Q: What surface does this nanobody cover on its target, the gamma subunit of bacterial acetone carboxylase?

The target is: MNNQQMEEYKLLVEGQLPWPQTKNLMSSYKDRDRFFKILEIYQDKVEWDEKILLPIGEHLFIVQKGNQRIVKCTCGHEFGDYRKNWKFQAVLRLRNTVEDLESIYPHSDVCDPSWMEIREFICPGCGTLLEIEACSPGFPITFDFCPDLEGFYSEWLNHPL

The starting binder is: EVQLQASGGGLVQAGGSLRLSCAASGSVRKVNLWAWYRQSPGKERELVAKSLNGRTYYADSVKGRFTISNDAAKNTVDLQMNSLKPEDTAVYYCNALVVYREGGRLDPGFVWGQGTQVTVSS

Backbone model:
């Protein structure tokens, strides 16, 4: 897998690739097969049985659990329905003091805690760092990725859920 | 790795305008924060402008004359510099806080661009 293909996969997984471009990528049968092979690789590495439908991070997956589609960590921790922001079920660790920010970014005027904070989202089950964001204090917790999962499977993969 | 590439510098007469541009390339997934710094000979690098989530800051010496703007889809930031003064003569550097993957783990990091010379003649 080359760097260009990896970047296209990252855009697709993050919901940043527009549907017409996504559909044109599906004309390459190779890309569909590669996606399912990647899912098999992830499935073989996890110890739980729910079928992985889409990776949304290095340690986070959308899985099928009965009639529900939930966000689940490699460790098995469940974050609930994938259409809701999983970050609200994570442990939030704030880096918002002068000491915190200077230890990360010494000599930087951009890292004043009155202007920005670093948010770390941690799995409550295993302690894995799942996501980092830099935001102004009081800026809402972002929901970076909410895919059209059924459209992706039916239209791009030609494999309806 | 992530790289920042700045452009748009040059020689301009006092009262003129320049537009600097900086682009992020490489394995960057998103840029959270953009900044422009400048450095005159014999002085420390100083913050000129920064942008985070639509919130902007400007140094007092450039307020009202400079405008920072970014394009998240292109991972670029611009600095529009109007009403330039000889005191604005400096090497201008872009800087960004990026989130990227290094060896399979998520990491934040600051990345610096190469400087671009701005010279304002009287």
């Amino acid at each position: 897998m080359n760097n260009q293909q990896m970047e296209e996969y990252k855009l697709l997984v993050e919901g940043q690739l527009p549907w017409p471009q996504t559909k044109n990528l599906m004309s390459s049968y190779k890309d569909r097969d590669r996606f399912f092979k990647i899912l098999e690789i992830y499935q073989d590495k996890v110890e739980w049985d729910e079928k992985i439908l889409l990776p949304i991070g290095e340690h986070l997956f959308i899985v099928q659990k009965g009639n529900q589609r939930i966000v689940k960590c490699t460790c098995g921790h469940e974050f609930g329905d994938y259409r809701k922001n999983w970050k609200f079920q994570a442990v939030l660790r704030l880096r918002n003091t002068v000491e915190d920010l200077e230890s990360i970014y010494p000599h930087s005027d951009v890292c004043d805690p009155s202007w920005m904070e670093i948010r770390e989202f941690i799995c409550p089950g295993c302690g894995t760092l799942l996501e980092i964001e830099a935001c102004s204090p009081g800026f809402p917790i972002t929901f970076d990725f909410c895919p059209d999962l059924e459209g992706f499977y039916s239209e791009w993969l030609n494999h309806p859920l | 790795e992530v790289q920042l590439q700045a452009s748009g510098g040059g020689l301009v007469q006092a009262g003129g305008s320049l537009r600097l541009s900086c682009a992020a390339s490489g394995s960057v997934r998103k840029v959270n924060l953009w900044a422009w710094y400048r450095q005159s000979p014999g002085k420390e690098r100083e913050l000129v402008a920064k942008s985070l989530n639509g919130r902007t800051y400007y140094a007092d010496s450039v307020k009202g004359r400079f405008t920072i703007s970014n394009d998240a889809a292109k991972n670029t930031v611009d600095l529009q510099m109007n009403s330039l003064k000889p005191e604005d003569t400096a090497v201008y550097y872009c800087n960004a806080l990026v989130v990227y993957r290094e060896g399979g783990r998520l990491d934040p990091g600051f990345v610096w661009g190469q400087g671009t010379q701005v010279t304002v003649s009287s």

A: It covers target loops bearing Tyr105, Val110 and Trp115, and a strand from Leu130 to Cys135, a largely hydrophobic patch with some acidic residues. Numbering is sequential along each chain. Every structure and shift in binding here comes from computation, not measurement.

Q: What does the binder edit p.Phe110Asp do to binding?

A: It strengthens predicted binding, and this variant becomes the parent sequence. In CDR3, Phe110 lies against target Tyr105, Val110 and Cys111. Aspartate keeps Tyr105, meets target His107 and hydrogen-bonds to its backbone, while binder Trp112 also gains His107. A polar partner apparently suits this loop, although contacts with target Asp109 are lost.

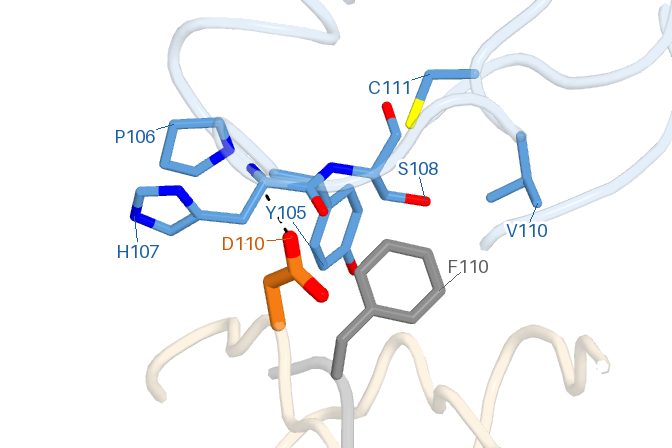
The p.Phe110Asp edit, old side chain gray and new orange, with target Tyr105, His107 and Val110 in blue. Only one of the repeated predictions is pictured each time, with dashes for its possible hydrogen bonds; the text follows the consensus of the predictions, so the two can differ.

Q: Assume p.Ser51Glu, p.Gly104Tyr, p.Leu106Tyr and p.Asp110Tyr are introduced. Is binding predicted to drop?

A: Yes, it is, and no reliable pose emerges. In the parent sequence, CDR2's Ser51 grazes target Trp115, while the three CDR3 residues meet target His59, Glu131 and His107. The tyrosines may be too bulky there.

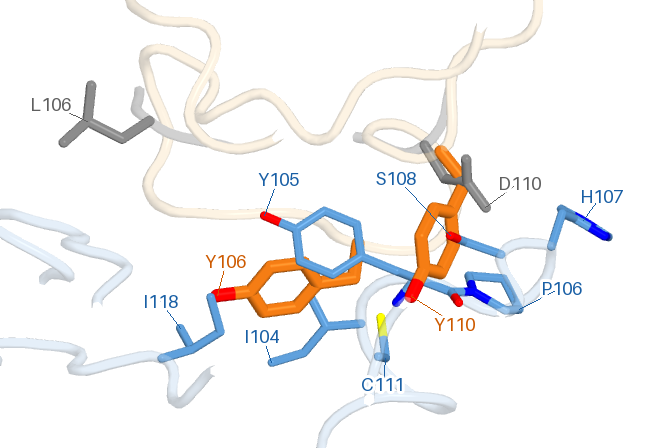
The p.Leu106Tyr and p.Asp110Tyr edits, overlaid on the parent pose, with target Tyr105 and His107.

Q: How do p.Leu97Ala and p.Gly104Thr alter the interaction?

A: The predicted interaction is greatly diminished, leaving the binder's placement uncertain. Alanine probably cannot reach target Tyr105 and Met116 as Leu97 does, and threonine may strain CDR3 where Gly104's backbone bonds to target His59.

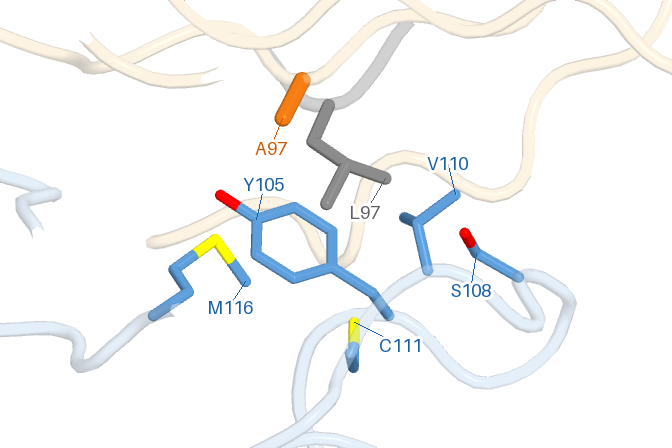
The p.Leu97Ala edit, overlaid on the parent pose, with target Tyr105 and Met116.

Q: Do p.Lys50Val, p.Thr56Tyr, p.Val99Met and p.Gly109Ser make the binder stick better?

A: No, predicted binding is far worse, with no dependable structure. Binder Lys50 normally rests on target Val110 and Trp115, and Val99 on target Ile132; the other two make only glancing contact. Disturbing that packing could explain the loss.

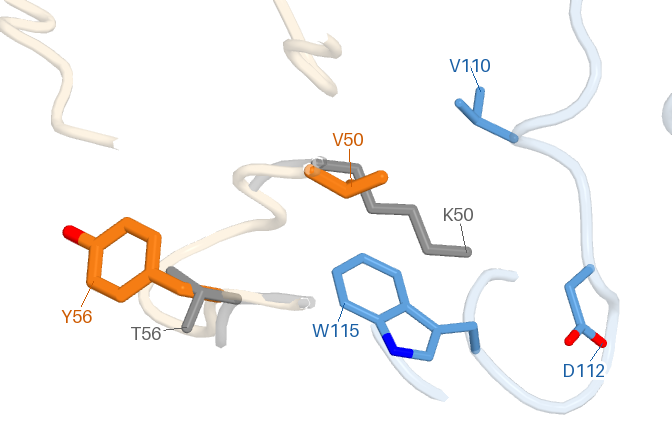
The p.Lys50Val and p.Thr56Tyr edits, overlaid on the parent pose, with target Val110 and Trp115.

Q: What is the expected effect of p.Arg29Phe with p.Asp110Phe?

A: They are expected to diminish binding sharply. The new contacts are uncertain, but phenylalanine can supply neither the salt bridge from CDR1's Arg29 to target Glu131 nor the aspartate's hydrogen bond to target His107.

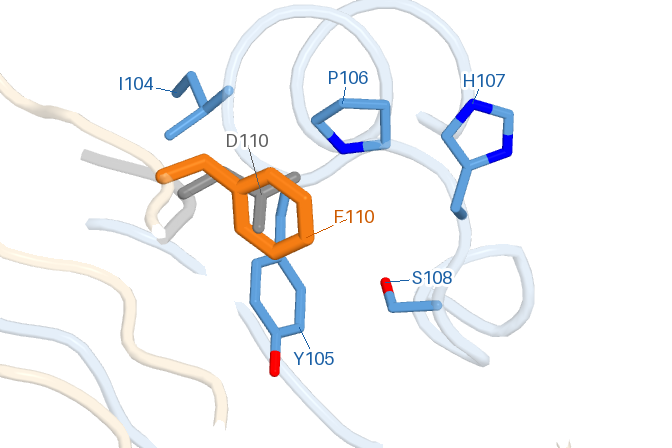
The p.Asp110Phe edit beside target Tyr105, Pro106 and His107.

Q: Do p.Leu33Val, p.Leu52Met, p.Arg101Ser and p.Asp107Glu bring a gain in affinity?

A: Yes, predicted affinity improves, and all four join the parent sequence. Val33 in CDR1 keeps target Val110 and Trp115, and Met52 in CDR2 keeps target Trp115, Met116, Ala134 and Cys135. Ser101 replaces a salt bridge to target Glu58 with a hydrogen bond, while binder Glu107 has no lasting contact. Binder Leu106 gains target Leu130. The fit may be subtly better, but no single edit can take credit.

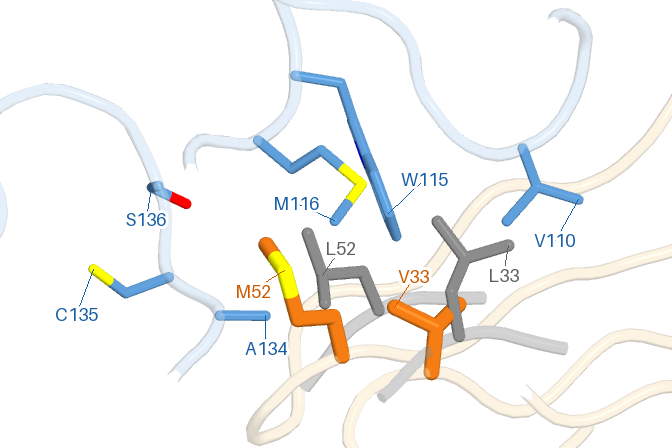
The p.Leu52Met and p.Leu33Val edits beside target Val110, Trp115 and Met116.

Q: What do p.Tyr57Glu, p.Leu97Ile, p.Ser101Thr and p.Asp110Gly do to binding?

A: They weaken predicted binding severely, and the pose is unresolved. Glycine removes the side chain that meets target His107, a plausible cost. The other edits alter residues touching target Trp115, Tyr105, Val110 and Glu58, and may contribute.

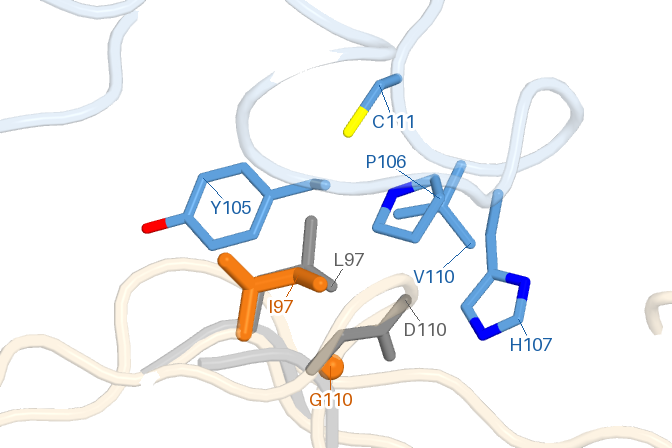
The p.Leu97Ile and p.Asp110Gly edits, overlaid on the parent pose, with target Tyr105 and His107.

Q: Suppose p.Met52Trp and p.Leu106Phe are introduced. Is binding predicted to drop?

A: Yes, it is predicted to drop steeply, without a trustworthy pose. Binder Met52 fits against target Trp115 and Met116, and Leu106 along target Leu129 to Glu131. Rigid rings may fail to fit at either site.

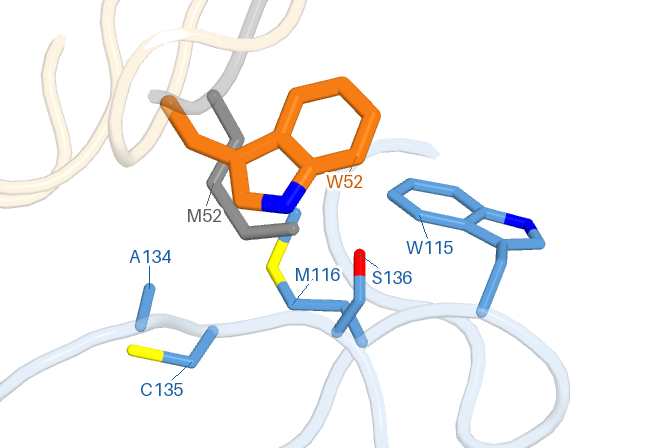
The p.Met52Trp edit beside target Trp115, Met116 and Cys135.

Q: State how p.Gly104Phe and p.Leu106Asp alter the interaction.

A: The modelled interaction is much diminished, and no clear arrangement emerges. Aspartate would replace hydrophobic packing with a negative charge near target Glu131, and phenylalanine might crowd target His59.

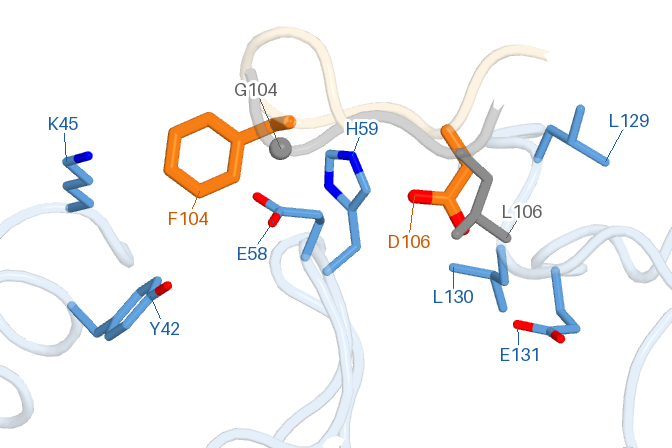
The p.Leu106Asp and p.Gly104Phe edits beside target His59, Leu130 and Glu131.

Q: Does the binder stick better with p.Arg29Ser, p.Ser101Asn, p.Pro108Ala and p.Asp110Phe?

A: No, predicted binding is worse. Ser29 loses the salt bridge to target Glu131, Asn101 merely brushes target Glu58, and Ala108 gives up target Ile104. Phe110 trades its bond to target His107 for hydrophobic contacts. The lost polar links are a likely cause.

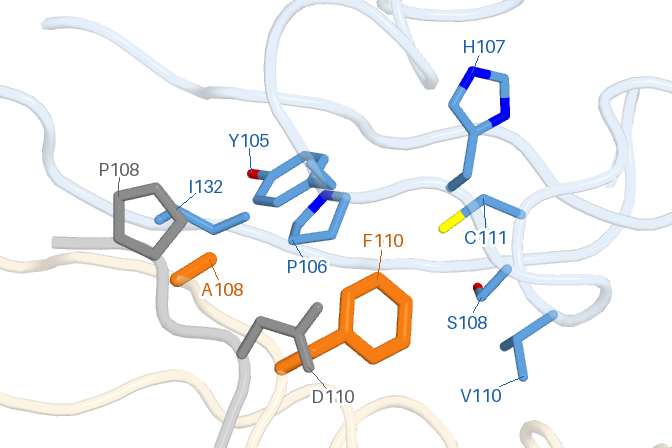
The p.Asp110Phe and p.Pro108Ala edits beside target Tyr105, His107 and Ile132.

Q: What effect is expected from p.Val33Gln?

A: It is expected to diminish binding greatly. Valine sits against target Val110 and Trp115. The variant cannot be placed reliably, but a longer, polar side chain probably suits that hydrophobic spot poorly.

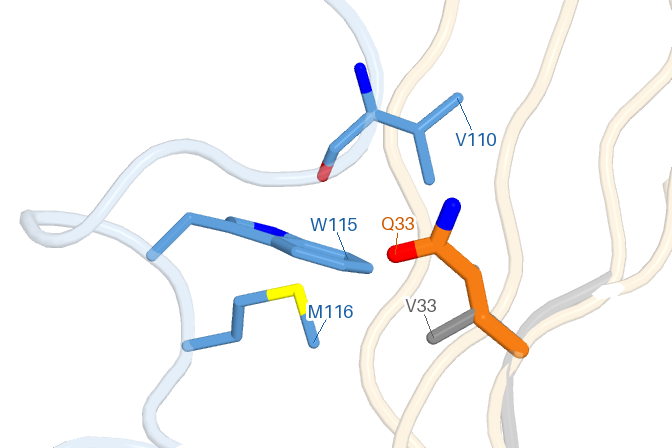
The p.Val33Gln edit, overlaid on the parent pose, with target Val110, Trp115 and Met116.

Q: Is p.Glu102Pro with p.Pro108Ala a gain-of-affinity pair?

A: Yes, computed affinity improves, and both enter the parent sequence. Binder position 102 has no persistent contact before or after, and Ala108 keeps target Ile132 while releasing Ile104 and Tyr105. In the framework, Tyr37 gains a hydrogen bond to target Asp109 and Leu47 reaches target Val110. Binder Val33 shifts from target Trp115 to Tyr105. The edited residues' own contacts do not explain the gain; moving the proline may reshape CDR3.

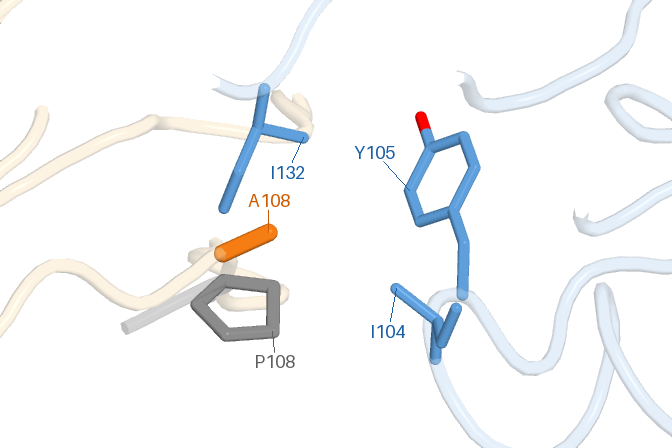
The p.Pro108Ala edit beside target Ile104, Tyr105 and Ile132.

Q: What do p.Val33Phe and p.Asp110Phe do to binding?

A: They weaken predicted binding. Phe33 keeps target Met116 but loses Tyr105, and Phe110 swaps the bond to target His107 for hydrophobic packing. Binder Tyr37 and Lys50 also lose hydrogen bonds to target Asp109, which new contacts elsewhere seemingly fail to offset.

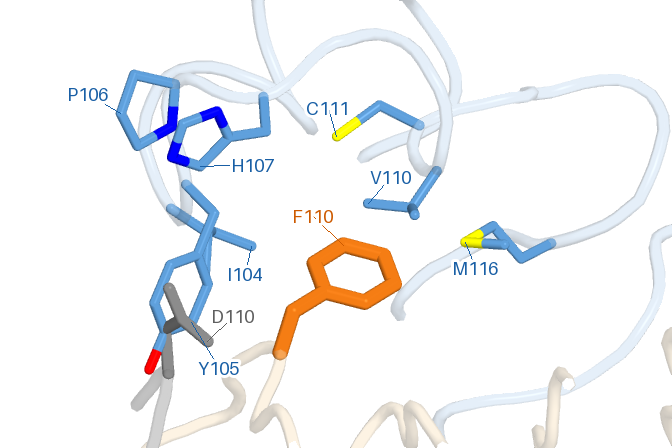
The p.Asp110Phe edit beside target Tyr105, His107, Val110 and Met116.

Q: Assume p.Asn32Gly and p.Gly103Ser are introduced. Is binding predicted to drop?

A: No, it is predicted to stay about level, and the parent sequence stands. Binder Asn32 lies on target Glu133 and Ala134, whereas glycine only skims Ala134. Binder Ser103 finds no stable partner, and Gly104 loses its bond to target His59. These contacts appear dispensable here.

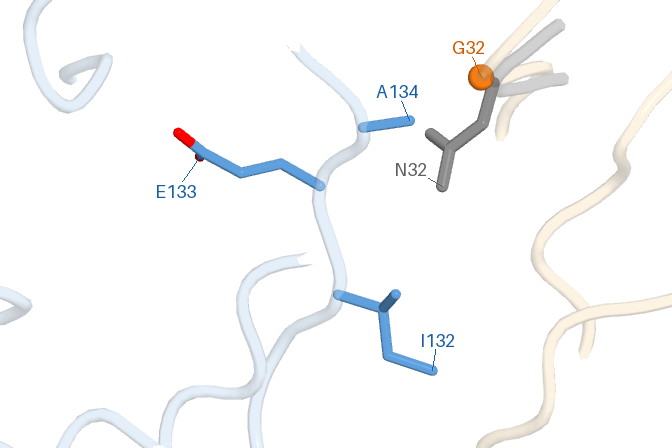
The p.Asn32Gly edit beside target Ile132, Glu133 and Ala134.

Q: How does p.Leu106Phe alone alter the interaction?

A: The predicted interaction is greatly diminished. Leucine spans target Leu129 to Ile132, but phenylalanine touches only Leu129, and neighboring CDR3 residues lose contacts with target Glu58, His59 and Ile132. The ring seems to unseat the loop.

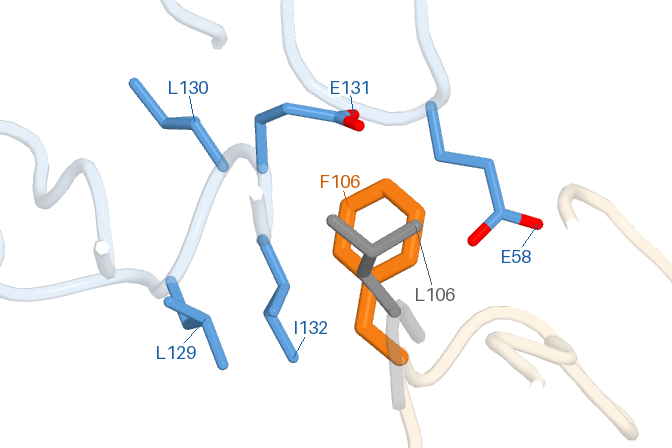
The p.Leu106Phe edit beside target Glu58 and Leu129 to Ile132.

Q: Do p.Arg29Ile, p.Lys50Leu, p.Met52Leu and p.Gly104Ser make the binder stick better?

A: No, predicted binding is far worse, with no settled pose. Isoleucine cannot form Arg29's salt bridges to target Glu58 and Glu131, nor leucine Lys50's bonds to the backbone of target Asp109 and Val110. Those losses may matter, though the other edits could share the blame.

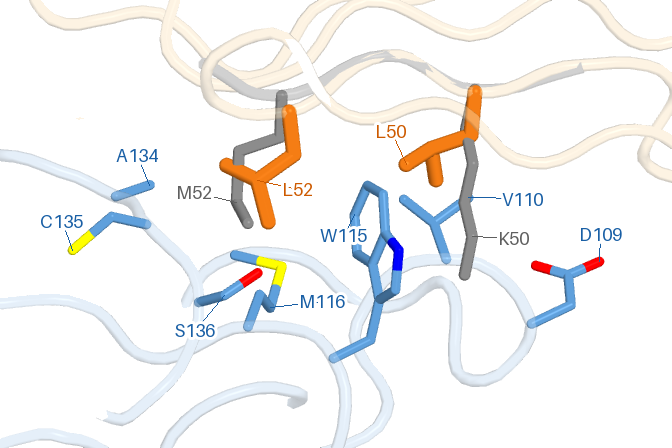
The p.Met52Leu and p.Lys50Leu edits, overlaid on the parent pose, with target Asp109, Val110 and Trp115.

Q: What is the expected effect of p.Leu106Tyr?

A: It is expected to diminish binding severely. No credible pose shows the new contacts, but tyrosine, like phenylalanine, is probably the wrong shape for leucine's place along target Leu129 to Ile132.

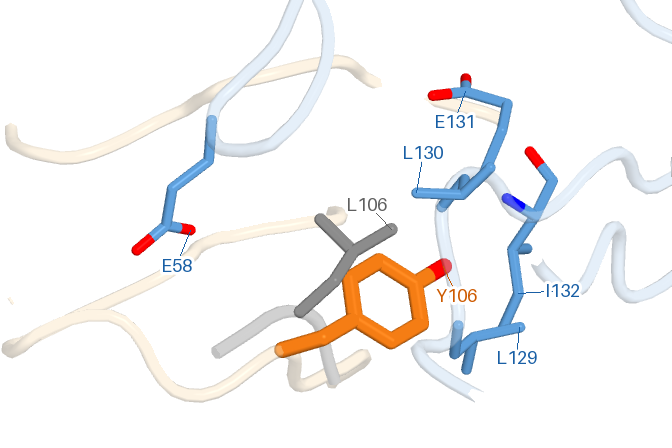
The p.Leu106Tyr edit beside target Glu58 and Leu129 to Ile132.

Q: Which design is best overall?

A: The one carrying p.Leu33Val, p.Leu52Met, p.Arg101Ser, p.Glu102Pro, p.Asp107Glu, p.Pro108Ala and p.Phe110Asp. It is predicted to bind far better than the start, with moderate confidence in its interface.

Its sequence is: EVQLQASGGGLVQAGGSLRLSCAASGSVRKVNVWAWYRQSPGKERELVAKSMNGRTYYADSVKGRFTISNDAAKNTVDLQMNSLKPEDTAVYYCNALVVYSPGGRLEAGDVWGQGTQVTVSS

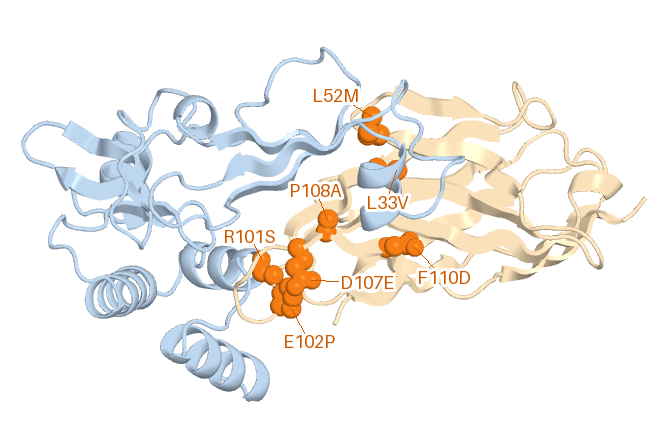
The whole final complex, target pale blue and binder pale orange, with side chains that differ from the start as orange spheres.

Q: What does this target want from a binder?

A: The predictions most clearly favor leucine at binder position 106 against target Leu129 to Ile132, aspartate at 110 to bond with target His107, and a compact hydrophobic residue at 33. Combined edits suggest, less firmly, keeping binder Arg29 and Ser101 facing the target's glutamates, Lys50 and Met52 by target Trp115, and Leu97 on target Tyr105.

They disfavor aromatic rings at binder positions 106 and 110, and glutamine at 33. Every variant replacing binder Gly104 also fares worse, though always alongside other edits, so glycine remains the safer choice there.